Substitutions in a nanobody against a Pseudomonas RidA family protein

Target, a RidA family protein from Pseudomonas: MKIIACENIAPPKGHYSLAVRQGDLIFLSGIIPEIEEGGAQAFEVQVRSVFTKCEAILTASESDLQRVISCTAYIVGIENWELFNSVYAQLMGAHRPVRSVVPVPALHHGSSVELQVIASVL

Starting nanobody, numbered sequentially rather than by an antibody scheme: QVQLQESGGGLVQAGGSLRLSCAASGSIDSISYMGWYRQAPGKQRELLASILGERYISYADSVKDRFTISRDNAKNTVYLQINSLKPEDTAVYYCNSLGFGESGKLRAYWGQGTQVTVSS

In silico complex, binder last:
């Protein structure tokens, strides 16, 4: 098992890794937006932020968004489902990994979205 | 730290075209996302097109046949070619970026916007 770091993303402060690689699979920890000025950012901007971080981590792992095989998204408020789905479809294009979108009461640091991903290497 | 400046807007007749530019300056080596948005009076801001990383380009369904986003890394500039313009495309057009700051957190940057007005 290989622990993955990403130069532009702060190391985790807790007892976890950003991502781990095992064989041809890459497992990402839950990604929250962590935007400076961040809790006031619109939900759509938060979604783009978690995908921006996801792409950076995958690139550091010799992978990319087209290699995502499983995507779980946690969103604060079911009313955000359609906007999440719209932004997701724009970013993923024709790529259709397995997916769950799960409404939750709250997320860490006042985030409105958290993304957890499993991908394959290139 | 990053500043974004849009240009290329103006008045154009329906069916016409414009090329919008978004020039980035400042600490630009950390930018990972560039997007184009528009906002008409009284409406919510709408994402039109974006580039994530070096190659993930996406478009809103409403514009995917008429708008093209591109990037010139040497000039740190993102372009939006907007063709076959309709009066409903009248709006202020903004660029947005997400970049990694020194803290390892993302920062969102917005330009001041450029007005596009399409006459019938």
């Amino acid at each position: 098992m290989k622990i993955i770091a990403c130069e532009n993303i702060a190391p985790p402060k807790g007892h976890y890794s950003l991502a781990v690689r095992q064989g041809d699979l890459i497992f990402l920890s839950g990604i929250i937006p962590e935007i400076e000025e961040g809790g006031a950012q619109a939900f759509e901007v938060q979604v783009r932020s978690v995908f921006t971080k996801c792409e950076a981590i995958l690139t550091a792992s010799e992978s990319d968004l087209q290699r995502v095989i499983s995507c779980t998204a946690y969103i604060v408020g079911i009313e955000n489902w359609e906007l999440f789905n719209s932004v997701y479809a724009q970013l993923m294009g024709a790529h259709r990994p397995v997916r769950s979108v799960v409404p939750v009461p709250a997320l860490h640091h006042g985030s409105s979205v958290e993304l957890q991903v499993i991908a394959s290497v290139l | 730290q990053v500043q974004l400046q849009e240009s290329g807007g103006g008045l154009v007749q329906a069916g016409g075209s414009l090329r919008l530019s978004c020039a980035a300056s400042g600490s630009i080596d950390s930018i990972s996302y560039m997007g184009w948005y528009r906002q008409a009076p009284g409406k919510q801001r709408e994402l039109l097109a974006s580039i994530l990383g070096e190659r993930y380009i996406s478009y809103a369904d409403s514009v995917k046949d008429r708008f093209t986003i591109s990037r010139d890394n040497a000039k740190n500039t993102v372009y939006l070619q907007i063709n076959s313009l309709k009066p409903e495309d009248t709006a202020v057009y903004y660029c947005n970026s997400l970049g990694f700051g020194e803290s390892g957190k993302l920062r969102a940057y917005w330009g001041q916007g450029t007005q596009v007005t399409v006459s019938s």

Every structure here is computed, and every binding outcome is inferred from those structures rather than measured.

The first variant changes F to V at position 100 and L to D at position 106, both in the nanobody's CDR3 loop. F100 rests against target N8, I9, T52, K53 and A56. L106 touches target S49, T52 and K53 and makes backbone hydrogen bonds with target E34 and E36. Would swapping the starting design for this variant improve our hit?

Prediction: No, a large setback. The model finds no reliable pose. Valine probably fills too little of the ring's space, while aspartate brings a negative charge near two target glutamates. Either could be responsible.

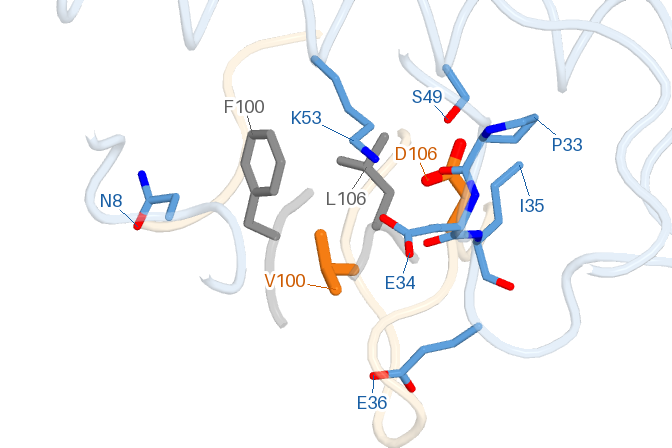
L106D and F100V laid onto the earlier design's pose near target N8, E34, E36 and K53, with old side chains gray, new ones orange and target residues blue. These views use one predicted model apiece and draw its polar contacts as dashes; the discussion ignores those that don't recur across predictions.

Take E to R at position 102 and A to E at position 108, both in CDR3. E102 has no lasting contact, and A108 only grazes target I35 and Q41. Would this variant be preferred over the starting design?

Prediction: Yes, it is expected to bind better. E108 meets target V45 and forms a salt bridge with target R48, while R102 stays free. Nanobody Y56 lets go of target D64, and nanobody L47 of target R48. The new charge pair is a plausible reason for the gain, though it is not tested alone. Both substitutions carry forward into the running best.

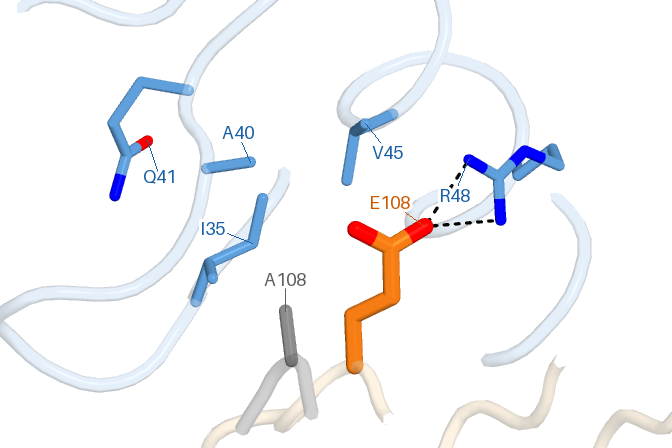
A108E with target Q41, V45 and R48.

Consider Y to W at position 56 in CDR2, with E to I at position 108. Y56 now lies against target L65, Q66 and M92 and hydrogen bonds to the M92 backbone. E108 touches target V45 and pairs with target R48. Is this change harmful or helpful to the complex?

Prediction: Harmful. W56 keeps target L65 and Q66 but loses M92, and I108 touches only target Q41. Nanobody L106 also loses both backbone hydrogen bonds. An uncharged isoleucine cannot form the salt bridge, which probably contributes to the decline.

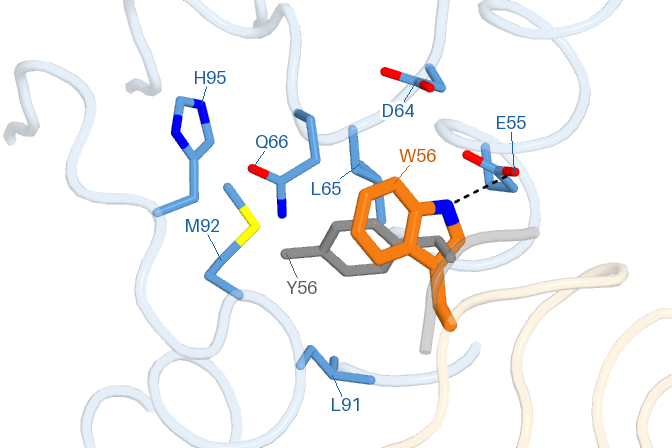
Y56W with target L65, Q66 and M92.

In CDR2, change L to G at position 52 and S to E at position 58. L52 nestles against target F51, T52, E55 and L65, and S58 hydrogen bonds to the backbone of target L91. Does this hurt or help binding?

Prediction: It hurts badly, leaving no dependable pose. Glycine removes a hydrophobic side chain, and glutamate cannot normally donate a hydrogen bond as serine does, so both are plausible causes.

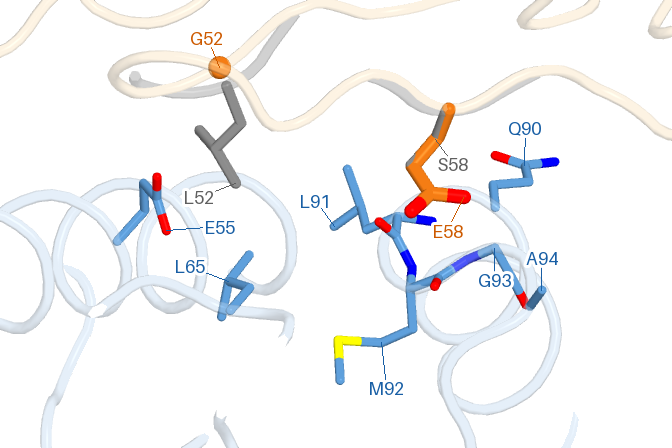
S58E and L52G laid onto the earlier design's pose near target E55, L65, Q90 and L91.

This variant has L to T at position 98 and L to I at position 106. In CDR3, L98 leans on target R48, while L106 touches target S49, T52 and K53 and bonds to the backbone of target E34 and E36. Would adopting it improve our hit?

Prediction: No, a setback. I106 keeps those contacts and adds packing on target E34 and I35, but T98 trades target R48 for T52. Losing leucine's cover over the arginine may outweigh the extra packing.

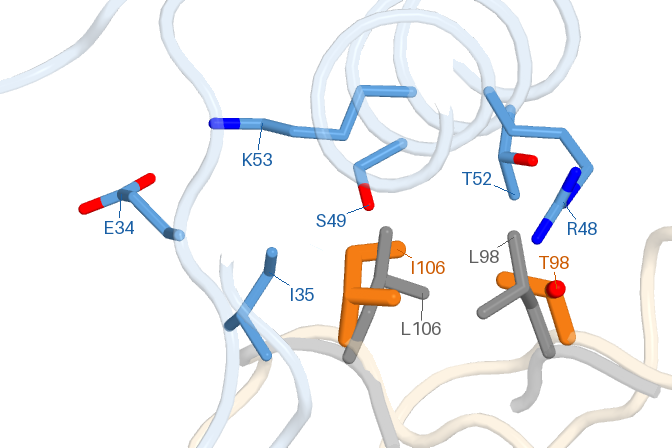
L106I and L98T with target I35, R48, S49 and T52.

Try L to T at position 52 and Y to I at position 56. L52 contacts target F51, T52, E55 and L65, and Y56 contacts target L65, Q66 and M92. Would this variant be preferred over the running best?

Prediction: No, the running best is expected to bind better. T52 of the nanobody reaches only target E55, and I56 only target Q66. Neither covers target F51 or L65, suggesting that CDR2 gives up useful hydrophobic packing.

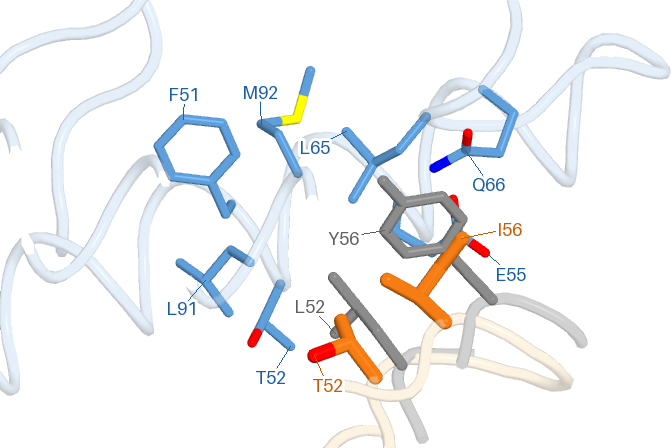
Y56I and L52T with target F51, E55, L65 and Q66.

Now change L to W at position 98 and F to K at position 100. L98 sits against target R48, and F100 spans target N8, I9, T52, K53 and A56. Is the pair harmful or helpful?

Prediction: Very harmful, and the model cannot place the nanobody with confidence. Tryptophan may be too bulky beside target R48, and lysine replaces a broad ring with a positive charge near target K53.

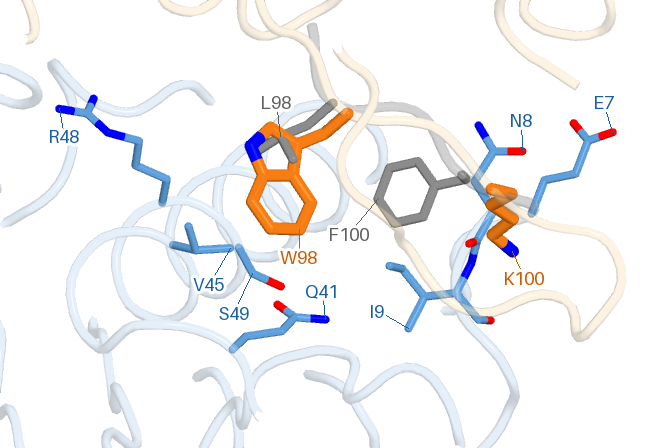
F100K and L98W with target N8, I9, R48 and S49.

Take L to N at position 98 with L to D at position 106. The first leucine touches target R48. The second touches target S49, T52 and K53, with backbone bonds to target E34 and E36. Does this help or hurt binding?

Prediction: It hurts severely, with no trustworthy pose. Burying polar groups in place of two leucines is probably costly. Both variants containing D106 fare this way, which casts suspicion on it without isolating it.

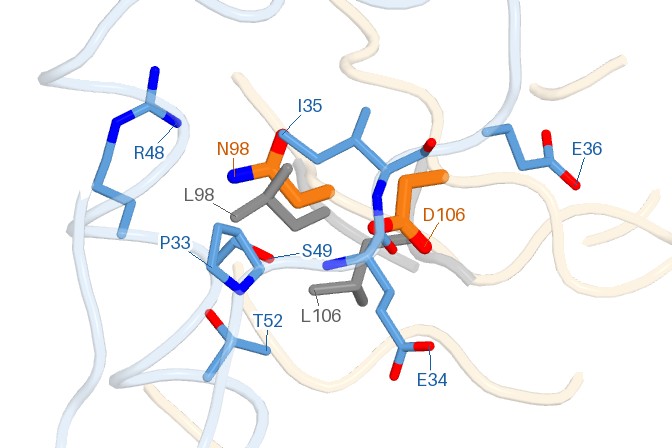
L106D and L98N laid onto the earlier design's pose near target E34, E36 and R48.

Consider Y to N at position 56 and L to V at position 106. Y56 contacts target L65, Q66 and M92. L106 contacts target S49, T52 and K53 and pairs with the backbone of target E34 and E36. Would swapping the running best for this variant improve our hit?

Prediction: Yes, an improvement. N56 touches only target L65. V106 keeps both backbone bonds and target S49 and K53, while nanobody Y33 gains target L91. The substituted residues touch less than before, so contacts do not readily explain the gain, and neither substitution can take sole credit. Both join the running best.

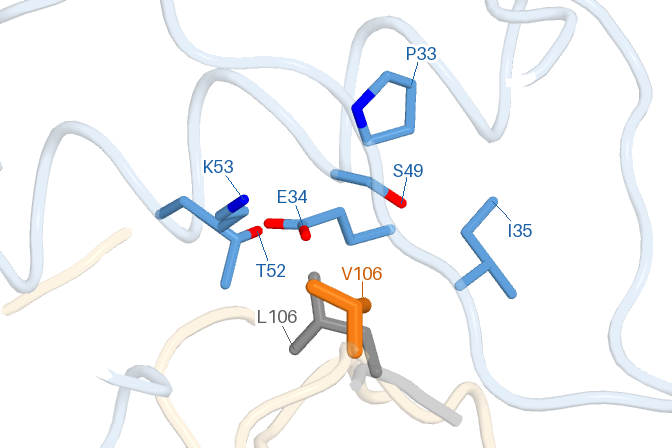
L106V with target E34, S49, T52 and K53.

In CDR3, change G to I at position 99 and K to V at position 105. G99 has no persistent contact, while K105 lies along target E34, I35 and E36. Would this variant be preferred for engaging the target?

Prediction: No, the running best has the stronger predicted binding. I99 finds no steady partner, V105 touches only target E36, and nanobody V106 loses its backbone bond to that residue. A long, positive lysine may suit this acidic loop better than a short valine.

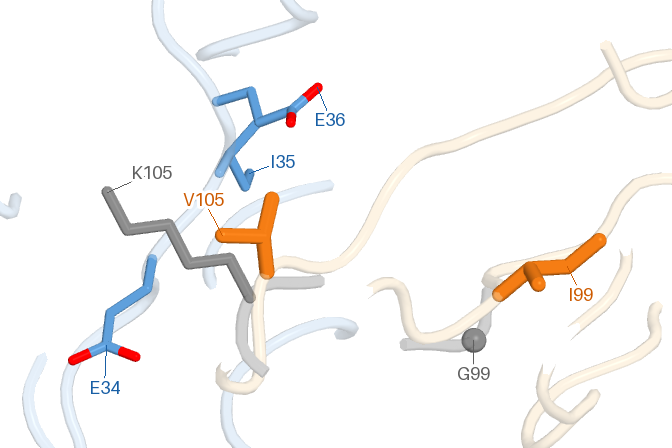
K105V and G99I with target E34, I35 and E36.

This variant has S to N at position 32 in CDR1 and R to K at position 55 in CDR2. S32 hydrogen bonds to target E55, and R55 forms a salt bridge with target D64 and touches target Q66. Is the change harmful or helpful?

Prediction: Neither; roughly neutral. N32 keeps the hydrogen bond and adds target T52, while K55 keeps the salt bridge but leaves target Q66. Each probably does much the same job as before. The running best stays.

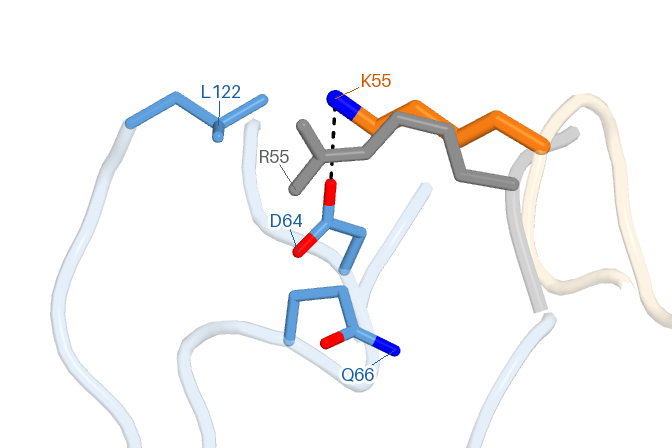
R55K with target D64, Q66 and L122.

Try Y to H at position 33 in CDR1 and G to I at position 53 in CDR2. Y33 rests on target R48 and L91, and G53 just brushes target E55. Does this hurt or help binding?

Prediction: It hurts greatly. H33 keeps target R48 and hydrogen bonds to target T52, but loses L91. I53 gains no real contact, and neighboring L52 loses target F51 and L65. The smaller ring or added bulk at position 53 may unseat this hydrophobic packing.

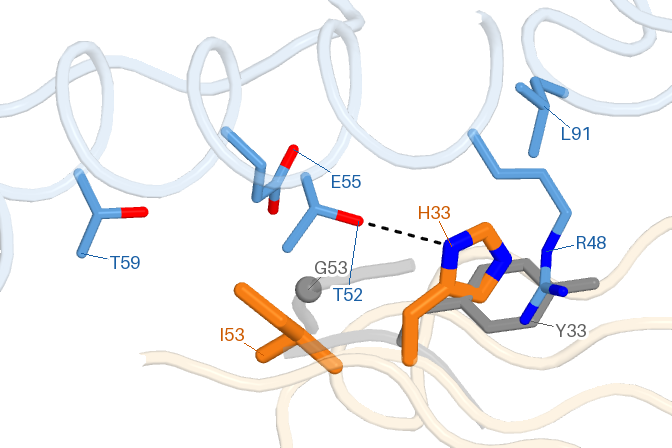
Y33H and G53I with target R48, T52, E55 and L91.

Take S to F at position 32 and S to E at position 103 in CDR3. S32 hydrogen bonds to target E55, and S103 only skims target A10 and E36. Would adopting this variant improve our hit?

Prediction: No, it is a lateral change. F32 trades the hydrogen bond for packing on target E55 and A56, perhaps an even exchange. E103 has no stable contact, although the backbone of nanobody R102 now bonds to target E36. Neither substitution is kept.

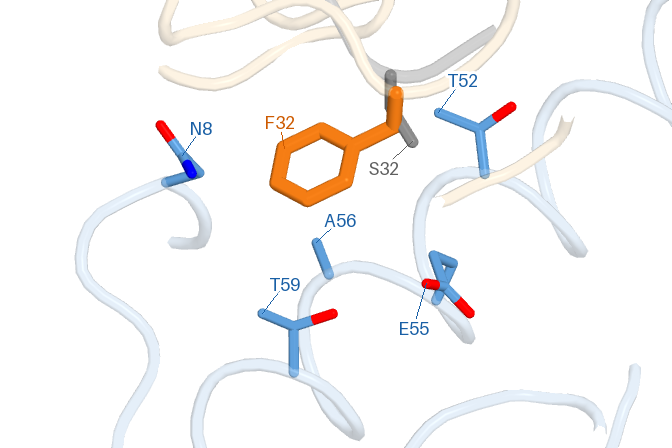
S32F with target T52, E55 and A56.

Consider F to H at position 100 and R to M at position 107 in CDR3. F100 covers target N8, I9, T52, K53 and A56, and R107 forms a salt bridge with target E36. Would this variant be preferred over the running best?

Prediction: No, the running best is expected to bind better. The pose shifts. H100 hydrogen bonds to target S49 and keeps T52 and K53, but leaves N8, I9 and A56. M107 hardly reaches the target, and nanobody V106 loses its bond to target E36. Reduced ring packing and the missing charge pair may both contribute.

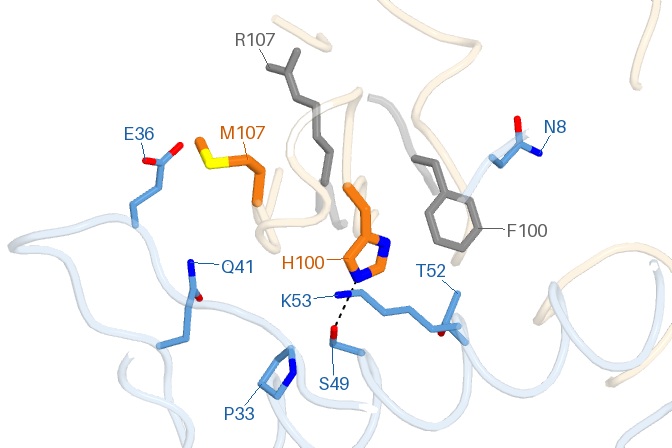
F100H and R107M with target N8, E36, S49 and K53.

Combine R to K at position 55 with K to V at position 105. R55 pairs with target D64 and touches target Q66, and K105 runs along target E34, I35 and E36. Is this harmful or helpful to the complex?

Prediction: Harmful. K55 retains the salt bridge, but V105 reaches only target E36, and nanobody V106 again loses its backbone bond there. Since K55 appeared in a neutral variant and V105 in a weaker one, valine is the likelier cause.

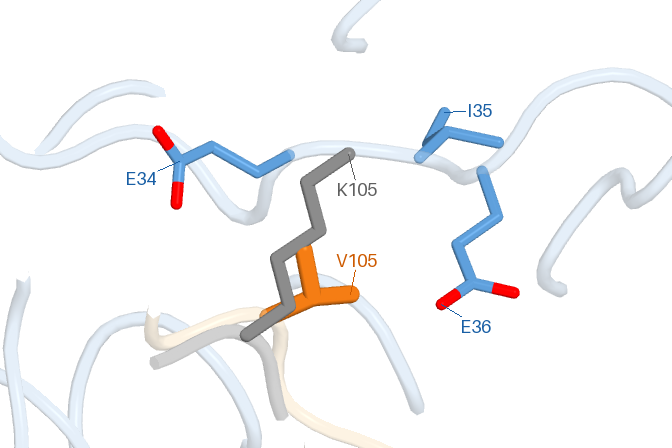
K105V with target E34, I35 and E36.

In CDR2, change S to H at position 50 and G to Y at position 53. S50 makes only glancing contact with target Q90, as G53 does with target E55. Does this help or hurt binding?

Prediction: It hurts greatly. H50 hydrogen bonds to the backbone of target Q90 and touches Q90 and L91, and Y53 meets target E55. However, nanobody L52 loses target F51, and nanobody N56 loses target L65. The larger side chains may prop CDR2 away from its hydrophobic patch.

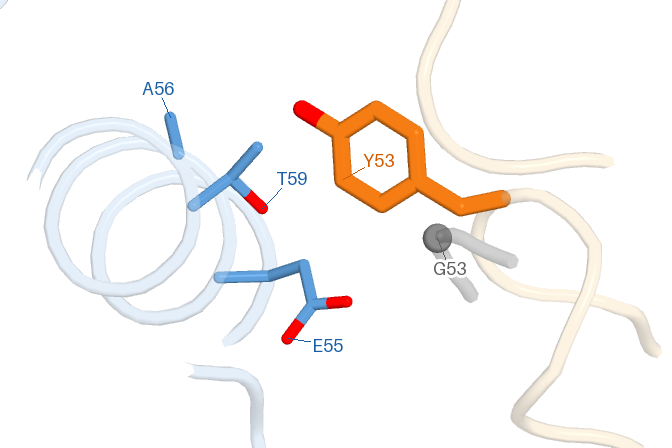
G53Y with target E55, A56 and T59.

The overall best design carries Y to N at position 56, E to R at position 102, L to V at position 106 and A to E at position 108. It is predicted to bind far better than the start, with moderate confidence in the modelled interface.

Its sequence is: QVQLQESGGGLVQAGGSLRLSCAASGSIDSISYMGWYRQAPGKQRELLASILGERNISYADSVKDRFTISRDNAKNTVYLQINSLKPEDTAVYYCNSLGFGRSGKVREYWGQGTQVTVSS

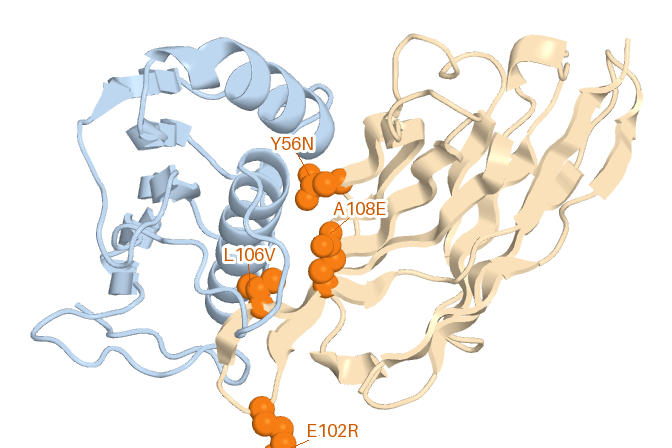
The whole final complex, with the target pale blue, the nanobody pale orange and side chains that differ from the start as orange spheres.

Because substitutions come in pairs, what this target wants is partly inferred. In CDR3, the predictions favor phenylalanine at position 100, spanning target N8, I9 and the helix around K53. They favor a compact hydrophobic residue such as valine at 106, its backbone paired with target E34 and E36, flanked by positive K105 and R107. Around target R48, they favor nanobody Y33 and L98 for packing and E108 for a salt bridge, with Y37 and N96 supplying hydrogen bonds.

In CDR2, the predictions favor leucine at 52 against target F51 and L65, a positive residue at 55 facing target D64, and serine at 58 beside the target backbone. Asparagine suffices at 56, and positions 32 and 103 appear tolerant. They disfavor aspartate at 106, valine at 105, smaller or more polar residues at 52, 98 and 100, tryptophan at 98, and bulk at 50 and 53, even where it adds contacts.